User: The target is the pyocin activator protein PrtN. What is its binding site like?

Model: The modelled site spans helices and loops, mixing aromatic, aliphatic and proline surfaces with several arginines. All structures and binding outcomes discussed here are computed predictions, not measurements.

User: Here is the target sequence: MTTLPATLEQLRRRYDRPCLPLDEVRAEWLPHINSEEHLLKQIRLGRIRLRYTRLHSRKGIPVVYLDDLARWLLSRNPSNTQPAGHLPAFNSNGDTAP

And here is the starting binder, a nanobody: EVQLVESGGGLVQPGGSLTLSCAASGSIESIGIMAWYRQAPGKKRELVAGIFRNGFIFYMDSVKGRFTISRDNAKNSVYLQMNSLRAEDTAVYYCAAFVDKYDGYEVYWGQGTLVTVSS

Backbone model:
């Protein structure tokens, strides 16, 4: 099972910075969301549980620290999702609710 | 809509190898993750491996070093190379596609392919 320390280590090797601008996270991990403004709206509505921080002031650019990105990736980890409409080819299983 | 076509399952001896394939078609532009799950009799479905659109890869601990996930973007396909197979790897293996949505994601599943590891 993938863990937070392992995920964070992978992110640290991929990015040599402690945090990323939110718009960079959007472009790389959430490209279906067309703008930073739209991503911020989805976060405010609770639809995307990605924590961000504004640097320097309440008007600062929003950034995502790598540990918060790692937590978000683990929450989206497919192991936390159960399929609907799964084919019954294997009939001795107990399915869990998603 | 996304359709997933799996292939490559079968009977194999312990220590053997098998390659699973999953081809995606339909509205594939919004797939953010392709993944393999498995479900053995009497057990919960579990993630085996996954690959993000941006190339980020993850594995469950028990298969790391033995299984390799890869992606062919030109064919919109993902592969699971399974080496050093053990009886405990016996399961129905499912391909999954996570389609990014504006307010979350939607998961599409293949029909499953049986892998049996038996002497």
């Amino acid at each position: 099972m993938t863990t937070l320390p392992a995920t964070l280590e992978q992110l640290r090797r991929r990015y040599d910075r402690p945090c990323l601008p939110l718009d960079e996270v959007r472009a790389e991990w959430l490209p279906h969301i067309n703008s930073e403004e739209h991503l911020l709206k989805q976060i405010r509505l609770g639809r995307i549980r990605l924590r961000y921080t504004r640097l320097h002031s309440r008007k600062g650019i929003p950034v995502v620290y790598l540990d918060d990105l790692a937590r978000w990736l683990l929450s989206r980890n497919p192991s936390n999702t159960q399929p609907a409409g799964h084919l019954p080819a294997f009939n001795s299983n107990g399915d869990t609710a998603p | 809509e996304v359709q997933l076509v799996e292939s490559g399952g079968g009977l194999v001896q312990p220590g053997g190898s098998l390659t699973l394939s999953c081809a995606a078609s339909g509205s594939i532009e919004s797939i953010g993750i392709m993944a393999w799950y498995r479900q053995a009799p009497g057990k919960k479905r579990e993630l085996v491996a996954g690959i993000f659109r941006n190339g980020f890869i993850f594995y469950m601990d028990s298969v790391k070093g033995r299984f390799t996930i890869s992606r062919d973007n030109a064919k919109n396909s993902v592969y699971l190379q399974m080496n050093s197979l053990r009886a405990e790897d016996t399961a129905v293996y499912y391909c999954a596609a996570f389609v990014d949505k504006y307010d979350g994601y939607e998961v599409y599943w293949g029909q499953g392919t049986l892998v049996t590891v038996s002497s």

Numbering runs sequentially along each chain, with no antibody scheme. In the binder's CDR3 loop, Tyr102 hydrogen-bonds to target His38 and rests against it and Gln42. Where does Y102D stand relative to the parent sequence, meaning the best design so far?

Model: About level in predicted binding, so the parent sequence stays. Asp102 only grazes target Gln42, Arg47 and Ile48, the pose shifts, and binder Asp103 leaves Arg47. The contacts don't explain why these losses cost so little.

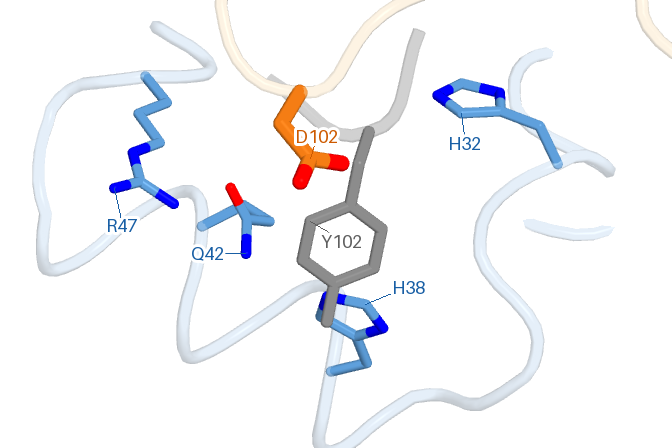
Y102D near target His32, His38, Gln42 and Arg47, with the old side chain gray, the new one orange and target residues blue. Each close-up shows one of several predicted models, with close polar atoms joined by dashes; the description keeps to bonds found in a majority of the models.

User: Phe98 in CDR3 lies against target Pro78 and Thr81. Could F98I boost affinity?

Model: No, it is predicted to reduce binding. No reliable pose emerges, so it is only an inference that a flat ring suits the proline better than a branched chain does.

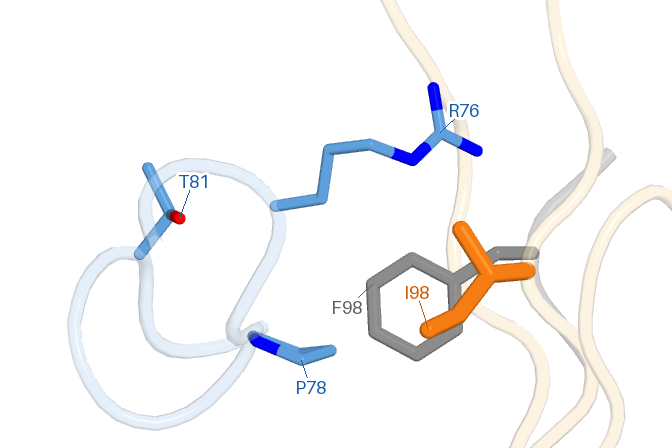
F98I with target Arg76, Pro78 and Thr81.

User: Asp100 in CDR3 touches target His32 and forms a salt bridge with Arg76. Is binding up, down or flat after D100T?

Model: Down, in the prediction, and the binder cannot be placed with confidence. Neutral threonine cannot form that salt bridge, which may contribute.

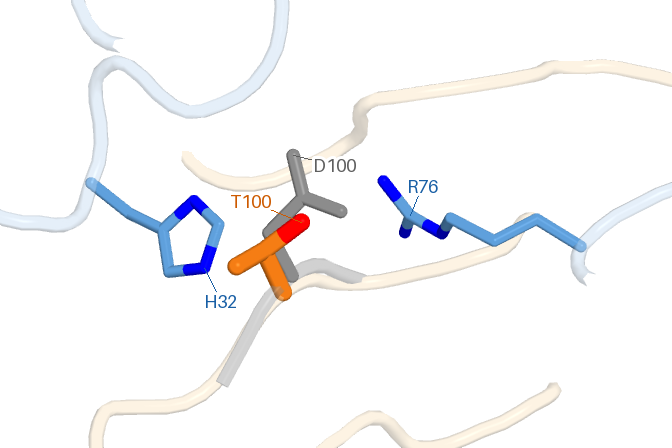
D100T laid onto the parent pose, with target His32 and Arg76.

User: Phe56 in CDR2 sits against target Gln10, Leu11 and Trp29. Where does the F56V variant stand?

Model: Behind the parent sequence in predicted binding. Its pose is uncertain, but valine is plausibly too small to cover this largely hydrophobic patch.

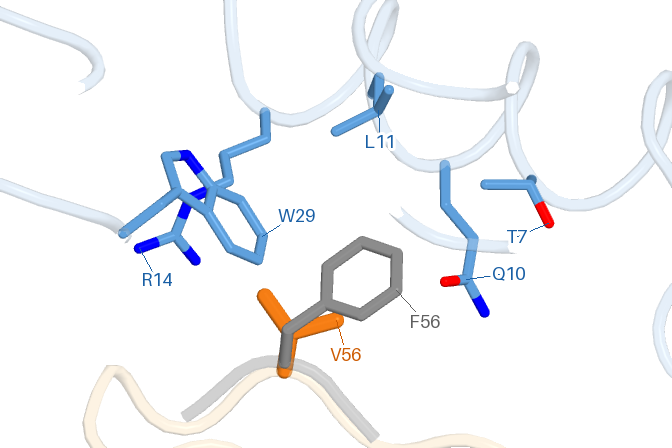
F56V laid onto the parent pose, with target Gln10, Leu11 and Trp29.

User: Could D100H boost affinity, replacing the aspartate that meets target His32 and Arg76?

Model: No, binding is expected to stay about level, and the parent sequence is kept. The binder shifts, His100 lies against target Arg13, and binder Arg45 loses target Pro83. The different placement may offset the missing salt bridge.

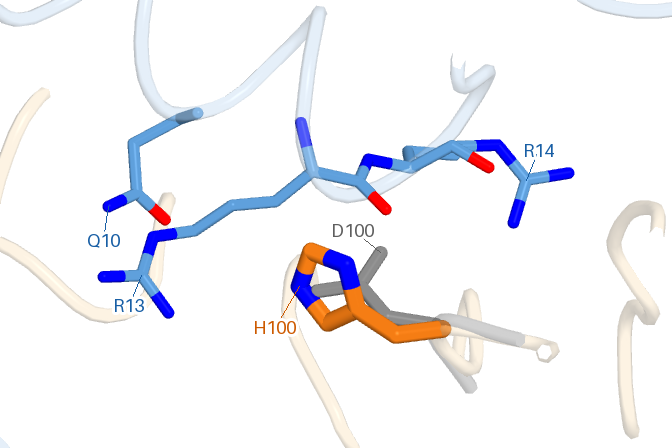
D100H with the old binder laid onto the new pose, near target Gln10, Arg13 and Arg14.

User: Phe52 in CDR2 contacts target Trp29 and Leu73. Up, down or flat after F52Y?

Model: Predicted binding is up, and this variant becomes the parent sequence. In a shifted pose, Tyr52 keeps Trp29 but not Leu73, and binder Asp103 loses target Arg47. Tyrosine preserves the ring and adds a hydroxyl, but no new contact accounts for the gain.

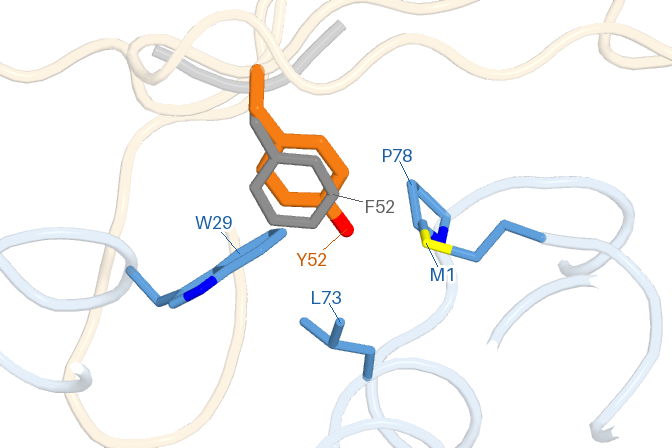
F52Y with target Met1, Trp29, Leu73 and Pro78.

User: In CDR3, Gly104 brushes target Arg76 and Tyr105 leans on it. Where does a variant with both G104Q and Y105W stand?

Model: Far ahead in predicted binding, so both substitutions join the parent sequence. Gln104 still only brushes Arg76, while Trp105 lies against it and hydrogen-bonds to its backbone. As the pose shifts, binder Tyr102 reaches target Ile48, and binder Asp103 meets target Arg47, adding a hydrogen bond between their backbones. Tryptophan's broad ring and NH donor plausibly suit this spot, though neither substitution is tested alone.

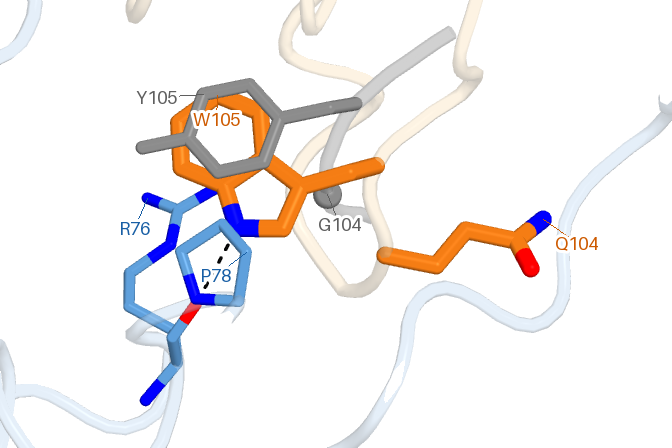
G104Q and Y105W with target Arg76 and Pro78.

User: Gly55 in CDR2 scarcely reaches target Arg14, and Asp103 in CDR3 has those contacts with target Arg47. Could G55W with D103S boost affinity?

Model: No, the pair is predicted to reduce binding greatly. Trp55 contacts target Arg14, Tyr15, Glu28 and Trp29, hydrogen-bonding to Glu28, and Ser103 keeps the Arg47 contacts. However, the pose moves and binder Asn54 loses its hydrogen bonds to Arg14 and Glu28. The bulky ring may displace its neighbour, but the serine could share the blame.

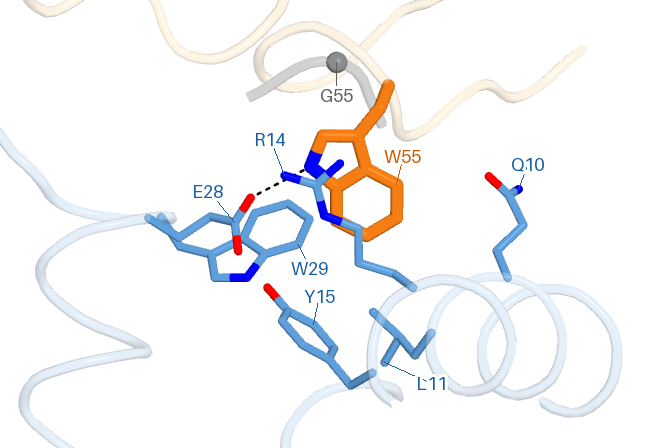
G55W with target Arg14, Tyr15, Glu28 and Trp29.

User: Up, down or flat after F56L, which replaces the ring on target Gln10, Leu11 and Trp29?

Model: Far down, as modelled. Leu56 touches the same residues, but the pose shifts and, despite new contacts elsewhere, binder Asn54 loses target Glu28. Hydrophobicity alone seems insufficient here, and the ring's shape probably matters.

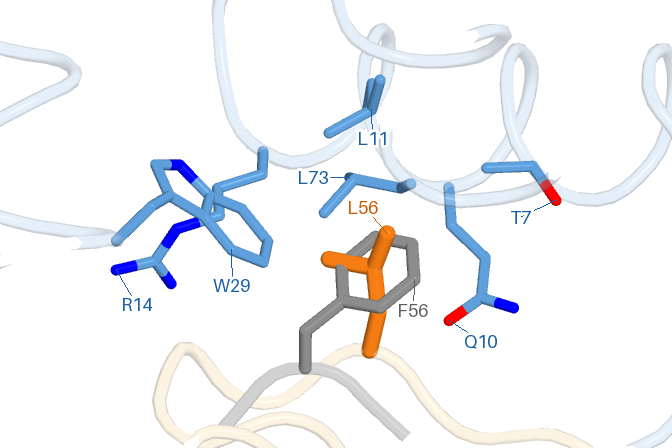
F56L with target Gln10, Leu11 and Trp29.

User: Binder Ile33 in CDR1 rests on target Pro78, and Trp105 holds target Arg76 through packing and a hydrogen bond. Where does I33M with W105E stand?

Model: Far behind the parent sequence in computed binding. Met33 makes no lasting contact, while Glu105 forms a salt bridge with Arg76. Binder Tyr102 loses target Arg47 and Ile48, and binder Asp103 loses its backbone bond to Arg47. The charge pair apparently cannot repay the lost packing, though the two substitutions' effects cannot be separated.

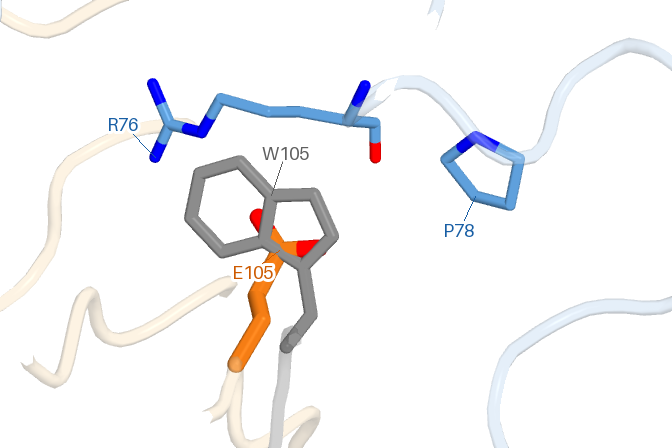
W105E with target Arg76 and Pro78.

User: Could D100W boost affinity, in place of the aspartate that touches target His32 and pairs with Arg76?

Model: No, predicted binding falls sharply. Trp100 lies against target Pro31 and His32, without the salt bridge. In the shifted pose, binder Tyr52 loses target Leu73, which it touches in the current parent sequence, and binder Tyr102 loses target Ile33 and Arg47. Lost charge and added bulk may both contribute.

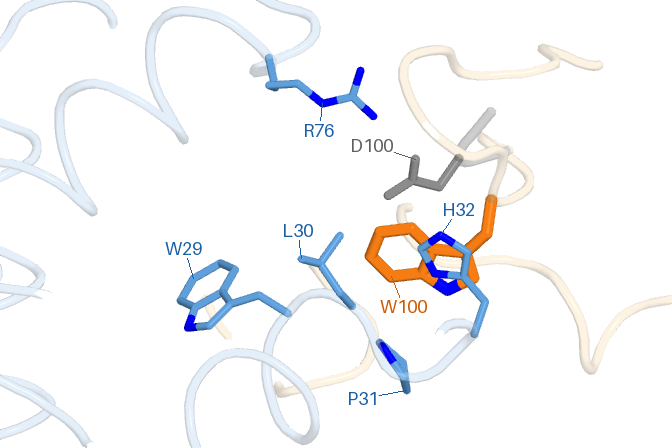
D100W with target Pro31, His32 and Arg76.

User: Binder Phe98 now sits on target Pro78 and Pro83. Up, down or flat after F98R?

Model: Far down, by prediction, with no dependable pose. Prolines offer nonpolar surface and nothing to balance a charge, so arginine is probably a poor match.

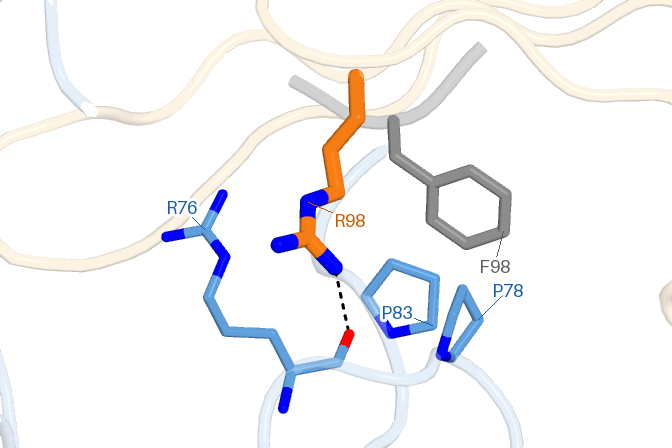
F98R with target Arg76, Pro78 and Pro83.

User: Where does F98I stand in this parent sequence, replacing the ring on those same prolines?

Model: Far behind in predicted binding. Ile98 keeps target Pro78 but loses Pro83. The pose shifts, and binder Tyr37 gains a hydrogen bond to the Pro78 backbone, while binder Phe58 and Trp109 lose target Asn77 and Phe90, respectively. Isoleucine seems unable to span the surface that phenylalanine covers.

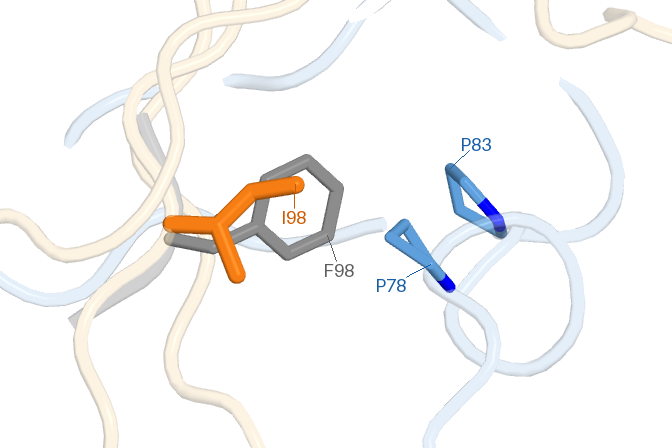
F98I with target Pro78 and Pro83.

User: Binder Tyr102 now nestles against target Ile33, Gln42, Arg47 and Ile48 and hydrogen-bonds to His38. Could Y102W boost affinity?

Model: No, it is expected to reduce binding. Trp102 keeps the packing partners but lacks the His38 bond, and target Phe90 trades binder Trp109 for Val92 and Leu114 as the pose moves. The larger ring may fit less comfortably while reaching nothing new.

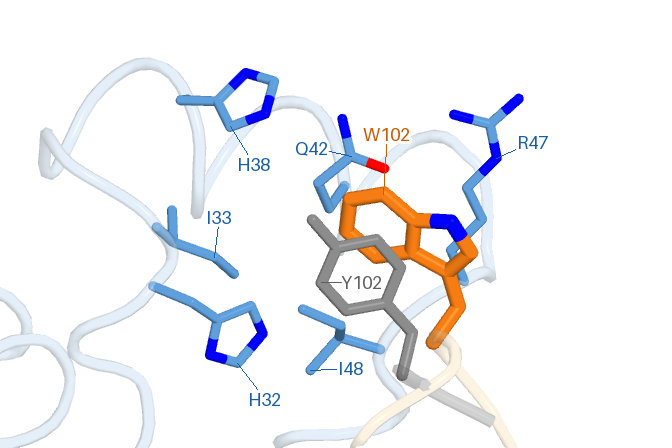
Y102W with target Ile33, His38, Gln42, Arg47 and Ile48.

User: Ile57 in CDR2 hydrogen-bonds through its backbone to target Gln10. Up, down or flat after I57P?

Model: Up, as computed, and the substitution is carried into the parent sequence. Pro57 keeps that bond, while binder Trp109 loses target Phe90, so the contacts don't explain the gain. Proline restricts the backbone and might steady the loop in a suitable shape.

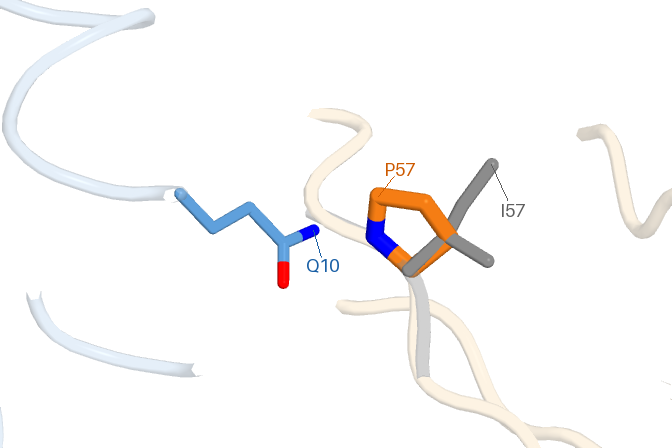
I57P with target Gln10.

User: Binder Tyr102 still lies against target Ile33, Gln42, Arg47 and Ile48, and its backbone now bonds to Arg76. Where does Y102G stand?

Model: Behind the parent sequence in predicted binding. Gly102 only skims Arg47 and Ile48, and binder Asp103 loses its backbone bond to Arg47. In this pose, removing the ring probably costs packing and loosens the loop, although aspartate is tolerated here in the starting binder.

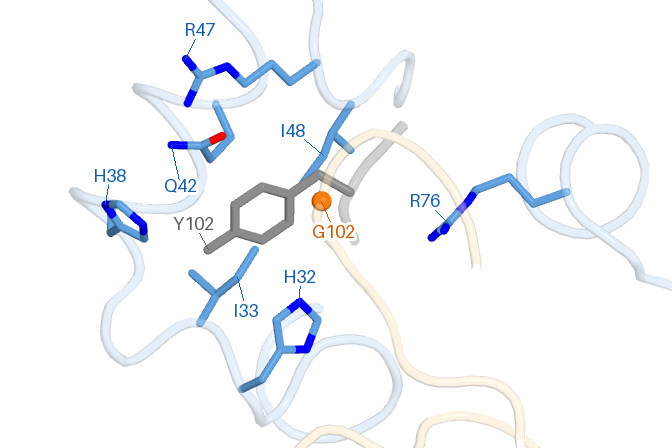
Y102G with target Ile33, Gln42, Arg47, Ile48 and Arg76.

User: Could F56R boost affinity, where phenylalanine covers target Gln10, Leu11 and Trp29?

Model: No, a large drop in binding is predicted, and no trustworthy pose results. A flexible, charged side chain presumably suits this patch poorly. Together with valine and leucine, that suggests a preference for the aromatic ring.

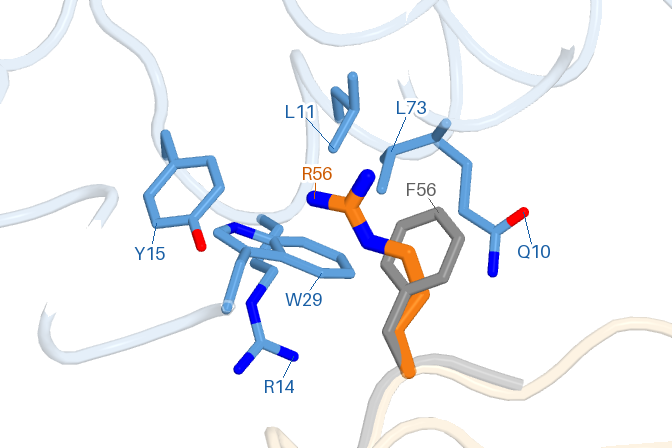
F56R laid onto the parent pose, with target Gln10, Leu11, Arg14 and Trp29.

User: In CDR3, Tyr102 contacts target Ile33, Gln42, Arg47, Ile48 and Arg76, whereas Tyr108 has no consistent target partner. Up, down or flat after Y102P with Y108V?

Model: Far down in modelled binding. Pro102 merely grazes Gln42, Arg47 and Ile48, and Val108 also finds no steady partner. The pose shifts, and binder Trp109 loses target Pro83. Proline may remove packing and bend the loop, while valine may alter its support, but neither is tested alone.

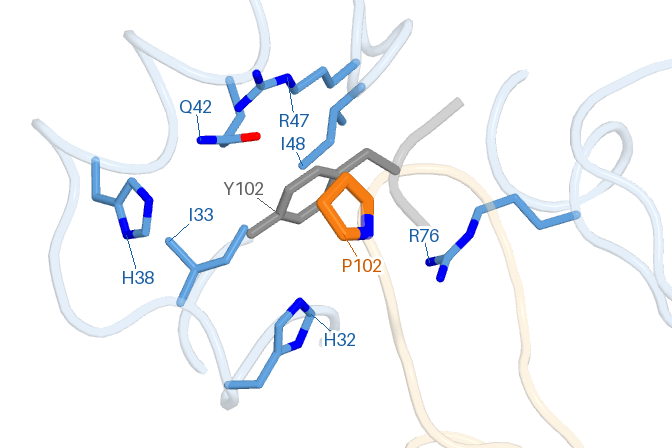
Y102P with target Ile33, Gln42, Arg47, Ile48 and Arg76.

User: Tyr52 in CDR2 rests against target Trp29 and Leu73. Where does Y52L stand?

Model: Far behind the parent sequence in predicted binding, with its placement unresolved. Since phenylalanine and tyrosine both engage Trp29, an aromatic ring is probably what this position needs.

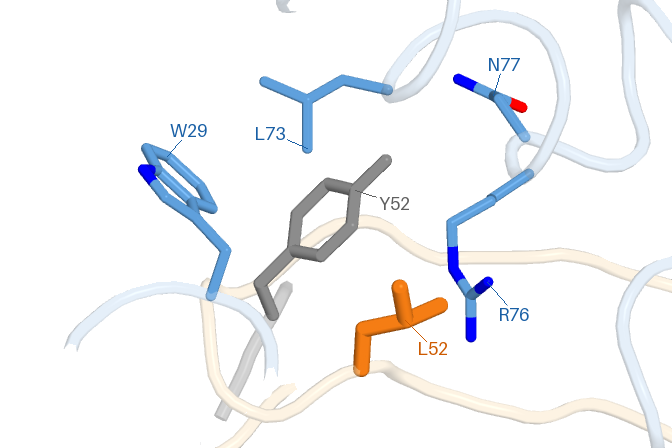
Y52L with target Trp29, Leu73, Arg76 and Asn77.

User: Which design is best overall?

Model: The variant carrying F52Y, I57P, G104Q and Y105W, which is predicted to bind far better than the starting binder and has a confidently modelled interface.

Its sequence is: EVQLVESGGGLVQPGGSLTLSCAASGSIESIGIMAWYRQAPGKKRELVAGIYRNGFPFYMDSVKGRFTISRDNAKNSVYLQMNSLRAEDTAVYYCAAFVDKYDQWEVYWGQGTLVTVSS

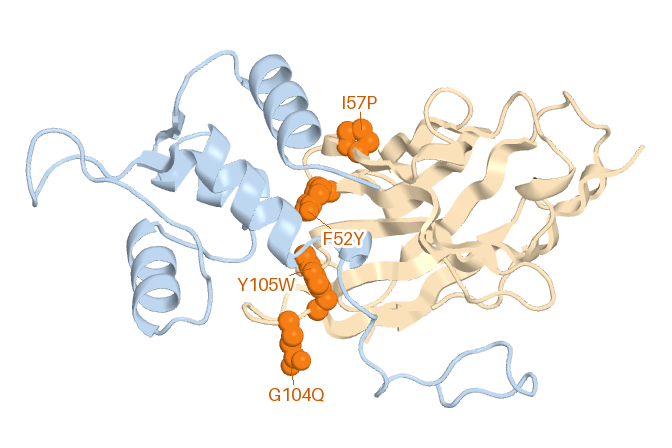
The whole final complex, with the target pale blue, the binder pale orange and side chains that differ from the start as orange spheres.

User: What does this target want from a binder?

Model: In CDR2, the predictions favor aromatic rings around target Trp29: binder Tyr52, which also meets target Leu73, and Phe56, which covers target Gln10 and Leu11. They favor proline at binder position 57, and probably room for binder Asn54 to hydrogen-bond with target Arg14 and Glu28.

In CDR3, they favor Phe98 on target Pro78, Asp100 paired with target Arg76, and Tyr102 against target Ile33, Gln42, Arg47 and Ile48, beside the backbone bond from binder Asp103 to Arg47. Binder Trp105, lying on Arg76, is favored together with Gln104.

They disfavor aliphatic replacements for the rings at binder positions 52, 56 and 98, arginine at 56 or 98, threonine or tryptophan at 100, and glycine or tryptophan at 102. The combinations G55W with D103S, I33M with W105E, and Y102P with Y108V also fare badly. A new contact or salt bridge is no assurance of better predicted binding when existing packing and hydrogen bonds are lost along the way.